# Tuning an antibody against esterase TesA

The target is esterase TesA from Gammaproteobacteria: MGDSLSAAYGIDVDQGWVAKLQQRITAAGHAYRVVNASISGETTGGALTRLENLLTQHTPAIVIIELGANDGLRGLALEHLRGNLAAIIETSRAHDAKVLLIPMRLPENYGQAFTQRFRAVYEDLAKEYALPASPFILQGFALNPRFIQEDGVHPKREAQALMLENIWPSLQPLL

The starting antibody Fv, numbered sequentially along its heavy (H:) and light (L:) chains: VH: EVQLVESGGGLVQPGGSLRLSCAASEFTISYKFFSWVRQAPGKGLEWVSVILHGDKTDYADSVKGRFTISRDSSKNTLYLQMNSLRAEDTAVYYCARIYRGYSLEYWGQGTLVTVSS VL: DIQMTQPPSPLFASVGDRVTITCRASQSIKNRLAWYQQKPGKAPKLLIYKASTLQSGVPSRFSGSGSETEFTLTISSLQPDDFATYYCQQGANGIATFGQGTKVEIK

Every structure and binding outcome here is predicted by modelling, not measured.

## The heavy chain and the E90–A94 helix

What affinity change is expected from H:F33Q + H:G101I?

Result: A predicted decrease. H:F33 in CDR-H1 normally rests against the target's E90 and T91 (target residues carry no prefix), while the backbone of H:G101 in CDR-H3 hydrogen-bonds to A94 and D96. The variant cannot be placed reliably, so lost ring packing and crowding by isoleucine are only possible causes.

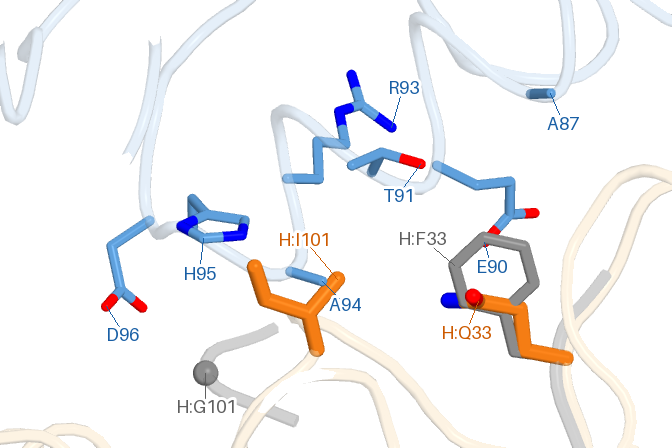
H:F33Q and H:G101I overlaid on the earlier pose near E90, T91, A94 and D96, with old side chains gray, new ones orange and target residues blue. Only one of the repeated predictions is pictured each time, with dashes for its possible hydrogen bonds; the text follows the consensus of the predictions, so the two can differ.

What is the predicted consequence of H:F33D + H:Y99E for target engagement?

Result: Probably weaker engagement. H:Y99 in CDR-H3 lies against R93 and hydrogen-bonds to it. Glutamate could in principle pair with that arginine, but this step removes aromatic rings and may bring aspartate near the acidic E90. No dependable pose emerges.

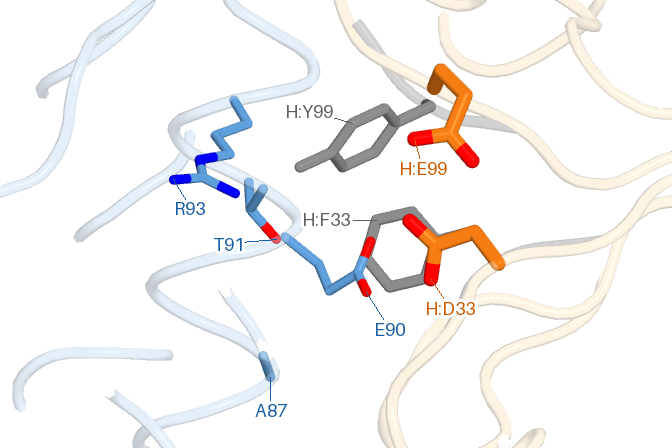
H:F33D and H:Y99E overlaid on the earlier pose near E90, T91 and R93.

How does H:F33S + H:R97K + H:Y99S stack up against the best design so far?

Result: Behind it on predicted binding. H:R97 in CDR-H3 forms a salt bridge with E90. Lysine keeps the charge with less reach, and the serines offer little packing surface. With the pose uncertain, the blame cannot be divided.

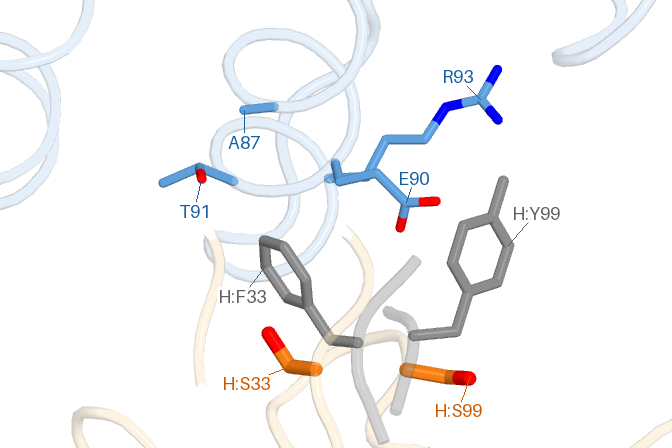
H:F33S and H:Y99S near A87, E90, T91 and R93.

## The CDR loops along the target's helix

Is H:Y31I + L:R32Y predicted to weaken binding?

Result: Yes, it is. H:Y31 in CDR-H1 covers G83 and A86, small helix residues that leave room for a broad ring, while L:R32 in CDR-L1 only grazes H95 and D96. Isoleucine may cover that surface poorly, though the model settles on no clear arrangement.

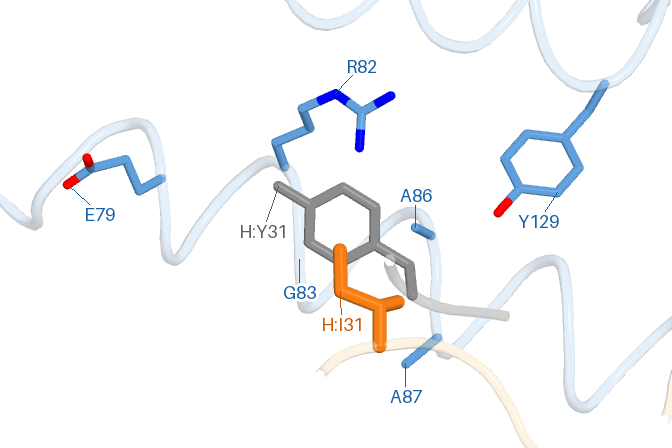
H:Y31I near R82, G83, A86 and A87.

Does H:Y102V + L:N31L + L:N93D improve recognition of the target?

Result: No, predicted recognition worsens. H:Y102 in CDR-H3 leans on A94 and H95, hydrogen-bonding to the A94 backbone and to H95. The light-chain contacts are faint: L:N31 near D96, and L:N93 near E52 and H95. Losing the ring or putting an acid near E52 could hurt, but there is no trustworthy pose to check.

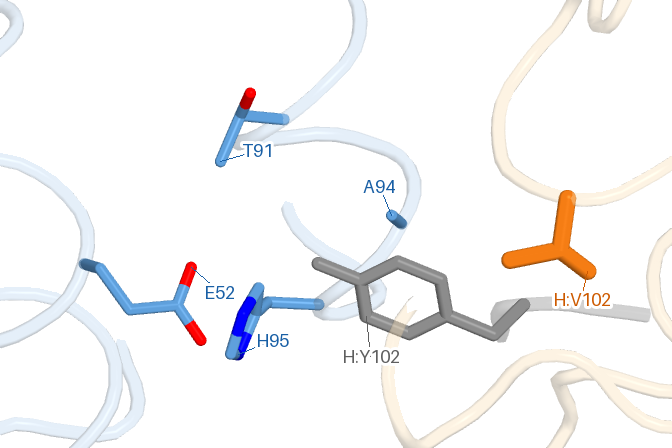
H:Y102V near E52, A94 and H95.

How is affinity expected to change with H:Y99H?

Result: A decrease is predicted. Histidine is aromatic and polar, but shorter than tyrosine, so it may fail to reproduce the packing and hydrogen bond with R93. The pose is again unresolved, yet this lone swap shows that the position matters.

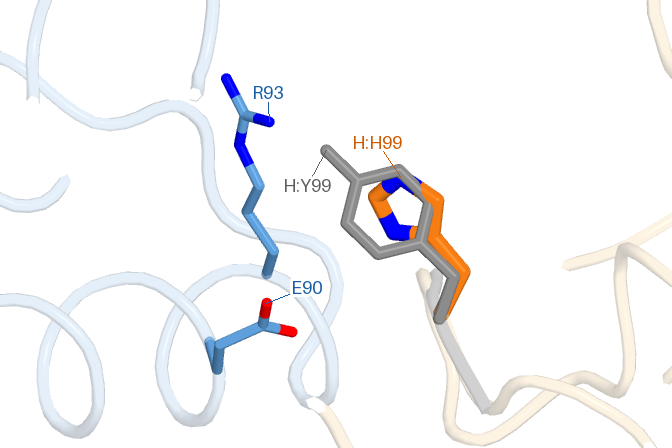
H:Y99H near E90 and R93.

## Around L48 and the D96 loop

What should H:G54L + H:G101S + L:R32H do to target engagement?

Result: Probably much stronger engagement, making this the best design so far. Glycine had no steady contact, whereas H:L54 in CDR-H2 makes a hydrophobic contact with L48. H:S101 keeps the backbone's bonds to A94 and D96 and adds a hydroxyl bond to D96. L:H32 merely brushes D96. The new heavy-chain contacts plausibly explain the gain, but no swap is tested alone.

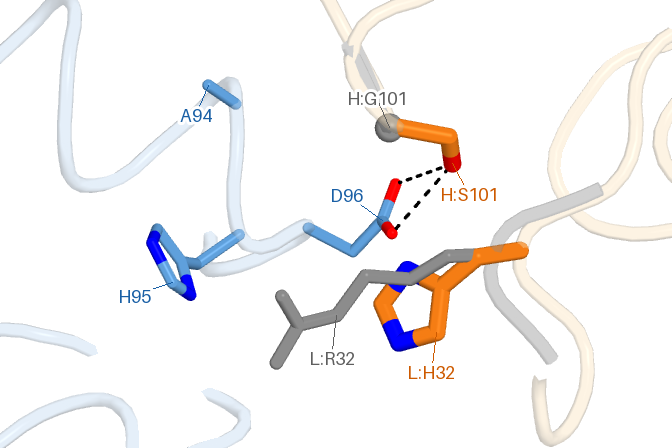
H:G101S and L:R32H near A94, H95 and D96.

Where does H:R100W stand against the best design so far?

Result: Ahead in predicted binding, and it is carried forward. The arginine in CDR-H3 sat close to R93, positive charge against positive charge. Tryptophan instead spreads over R93, D96 and A97, likely relieving repulsion while adding packing.

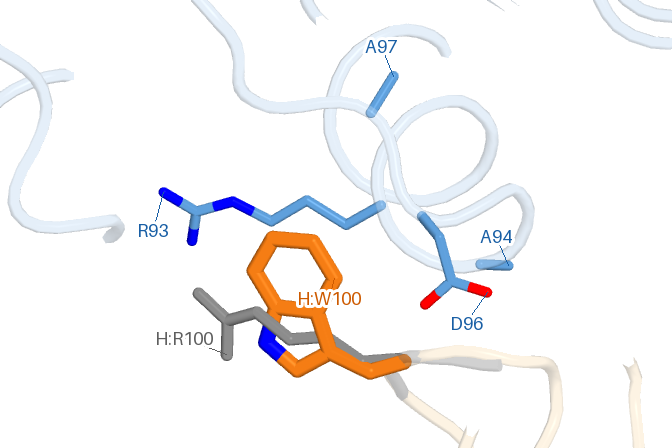
H:R100W near R93, A94, D96 and A97.

Does H:Y31G + H:L54F + H:S101D weaken predicted binding?

Result: Yes, sharply, and no credible pose remains. Glycine gives up the ring that covered R82, G83 and A86. Phenylalanine is bulkier than the leucine touching L48, and aspartate replaces a hydrogen-bond donor to D96 with a like charge. Any of these could contribute.

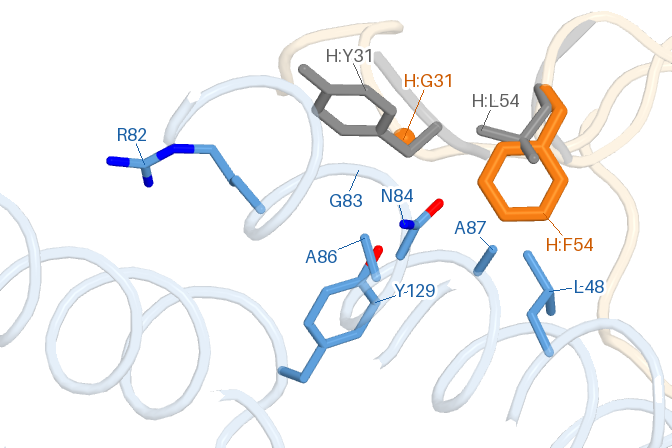
H:Y31G and H:L54F overlaid on the earlier pose near L48, R82, G83 and A86.

Does H:H53V + L:K50S give better recognition of the target?

Result: Yes, predicted recognition improves, and both swaps are kept. In CDR-H2, histidine touched L48 and A87, while valine touches only L48, a good hydrophobic match. In CDR-L2, serine hydrogen-bonds to D96, where lysine simply packed. Elsewhere, H:F33 reaches A94, and the H:S101 backbone trades its bond to D96 for one to the R93 backbone. The smaller side chains may let the loops settle more snugly.

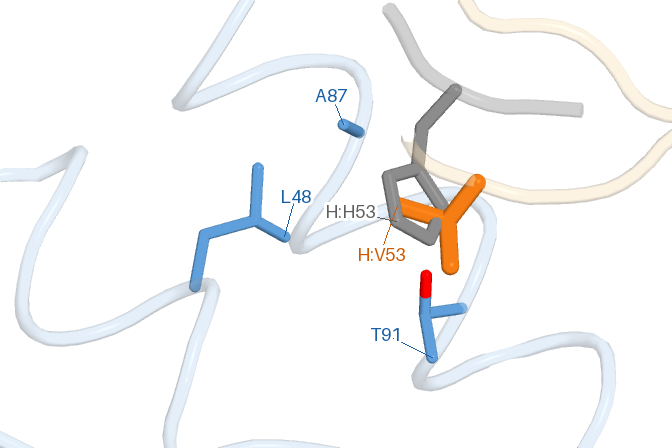
H:H53V near L48, A87 and T91.

What is the expected affinity change for H:W100V?

Result: A predicted drop. Tryptophan by now spans R93, D96, A97 and K98, whereas valine reaches only D96. H:Y99 also loses its hold on R93, and H:F33 its contact with A94. Valine is uncharged too, so the value of tryptophan seems to include its broad surface.

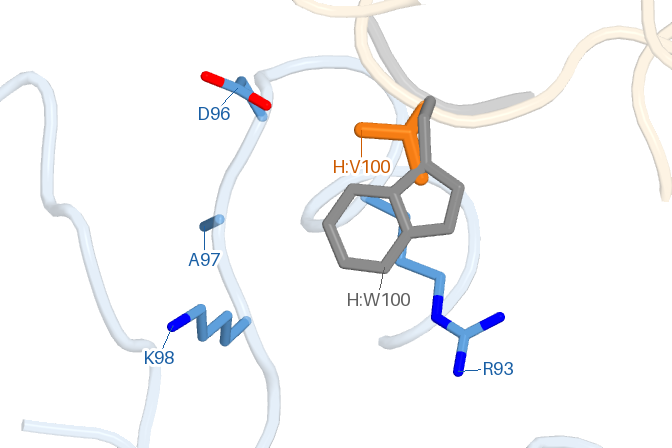
H:W100V near R93, D96, A97 and K98.

## The aromatic contacts and their neighbors

How is H:L54Q + H:Y102F predicted to affect target engagement?

Result: Probably no real change, so the best design so far stays. Glutamine still lies against L48. Phenylalanine keeps the packing on A94 and H95 and the backbone bond to A94, losing only the hydrogen bond to H95. The tyrosine hydroxyl looks dispensable, unless the swaps offset each other.

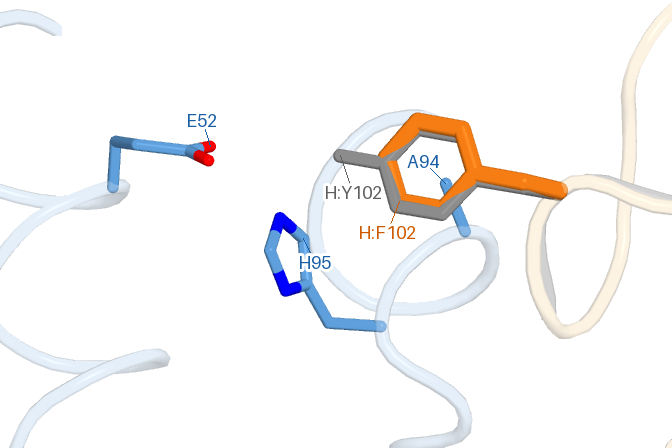
H:Y102F near E52, A94 and H95.

How does H:Y31T + L:S50H compare with the best design so far?

Result: Far behind on predicted binding. Threonine holds G83 and A86 but loses tyrosine's contact with A87, and histidine packs against D96 without serine's hydrogen bond. H:Y99 lets go of R93, and H:F33 of A94. New hydrogen bonds from H:K32 to Y129, and from L:H32 and the H:S101 backbone to D96, apparently fail to compensate.

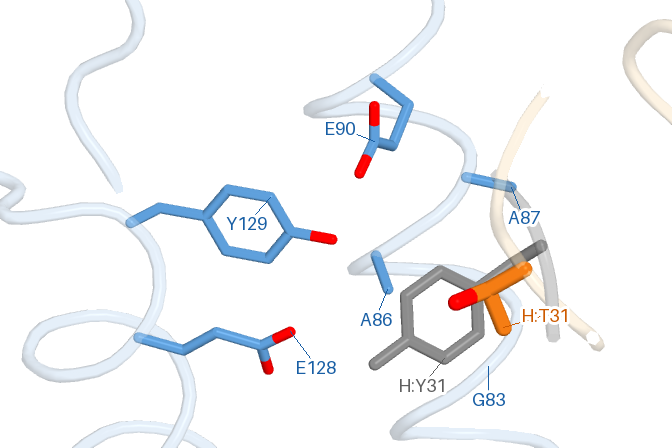
H:Y31T near G83, A86 and A87.

Is binding expected to weaken with H:Y99F + H:Y102V + L:N31R?

Result: Yes, in the model it weakens. Without a hydroxyl, H:F99 loses the bond to R93 and only skims R93 and A94. H:V102 still touches A94, but loses H95 and the backbone bond to A94. L:R31 barely reaches D96, to which asparagine had come to hydrogen-bond, so an opposite charge is no guarantee of a salt bridge. H:F33 and H:S101 also lose contacts with A94, suggesting a general loosening.

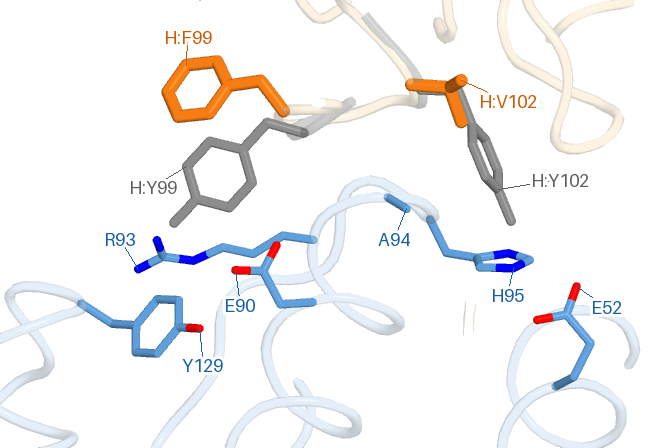
H:Y99F and H:Y102V near R93, A94 and H95.

Does H:S101R + H:Y102W improve recognition of the target?

Result: No, recognition is predicted to worsen. Arginine packs against H95 and D96 and bonds to the H95 backbone, but gives up serine's bonds to D96 and A94. Tryptophan keeps the packing and backbone bond, exchanging the H95 hydrogen bond for one to the A94 backbone. The extra bulk may displace neighbors, since H:W100 leaves A97 and K98, and H:F33 leaves E90.

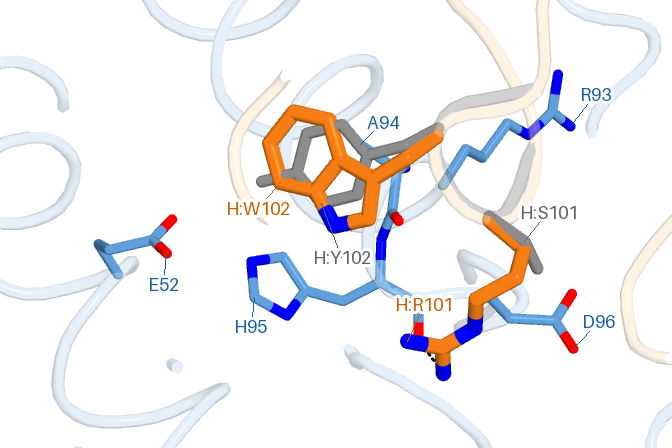
H:S101R and H:Y102W near R93, A94, H95 and D96.

## What TesA asks of a binder

The best design overall carries H:H53V + H:G54L + H:R100W + H:G101S + L:R32H + L:K50S. It has a confidently modelled interface and is predicted to bind far better than the start.

Its sequence: VH: EVQLVESGGGLVQPGGSLRLSCAASEFTISYKFFSWVRQAPGKGLEWVSVILVLDKTDYADSVKGRFTISRDSSKNTLYLQMNSLRAEDTAVYYCARIYWSYSLEYWGQGTLVTVSS VL: DIQMTQPPSPLFASVGDRVTITCRASQSIKNHLAWYQQKPGKAPKLLIYSASTLQSGVPSRFSGSGSETEFTLTISSLQPDDFATYYCQQGANGIATFGQGTKVEIK

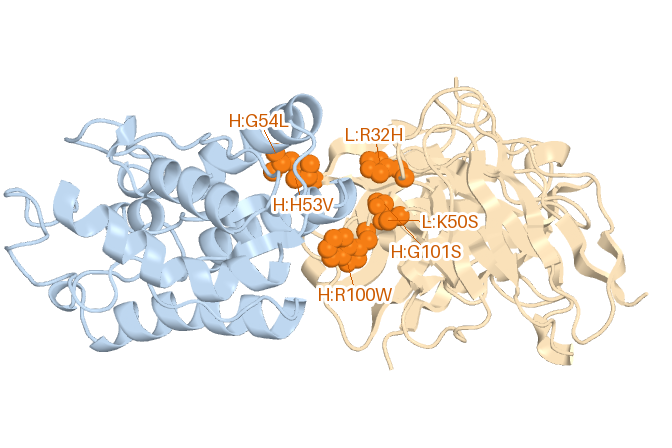
The final complex, with TesA pale blue, the antibody pale orange and side chains changed from the start as orange spheres.

The predictions favor aromatic cover along the helix from G83 to H95 and into the following loop. The clearest cases, from single swaps, are tyrosine at H:99 against R93 and tryptophan at H:100 reaching from R93 to K98. Combined swaps also support keeping H:Y31 over G83, A86 and A87, H:F33 over E90, T91 and A94, and tyrosine or phenylalanine at H:102 against A94 and H95.

Around D96, the favored design uses small hydrogen-bond donors: H:S101, L:S50 and L:N31. It keeps the salt bridges from H:R97 to E90 and H:K32 to E128, and meets L48 with H:V53 and H:L54, though glutamine appears tolerable at H:54.

The predictions argue against positive charge at H:100 beside R93, against shrinking the aromatic side chains and, more tentatively, against bulky or acidic residues at H:101, where the backbone lies close to the target.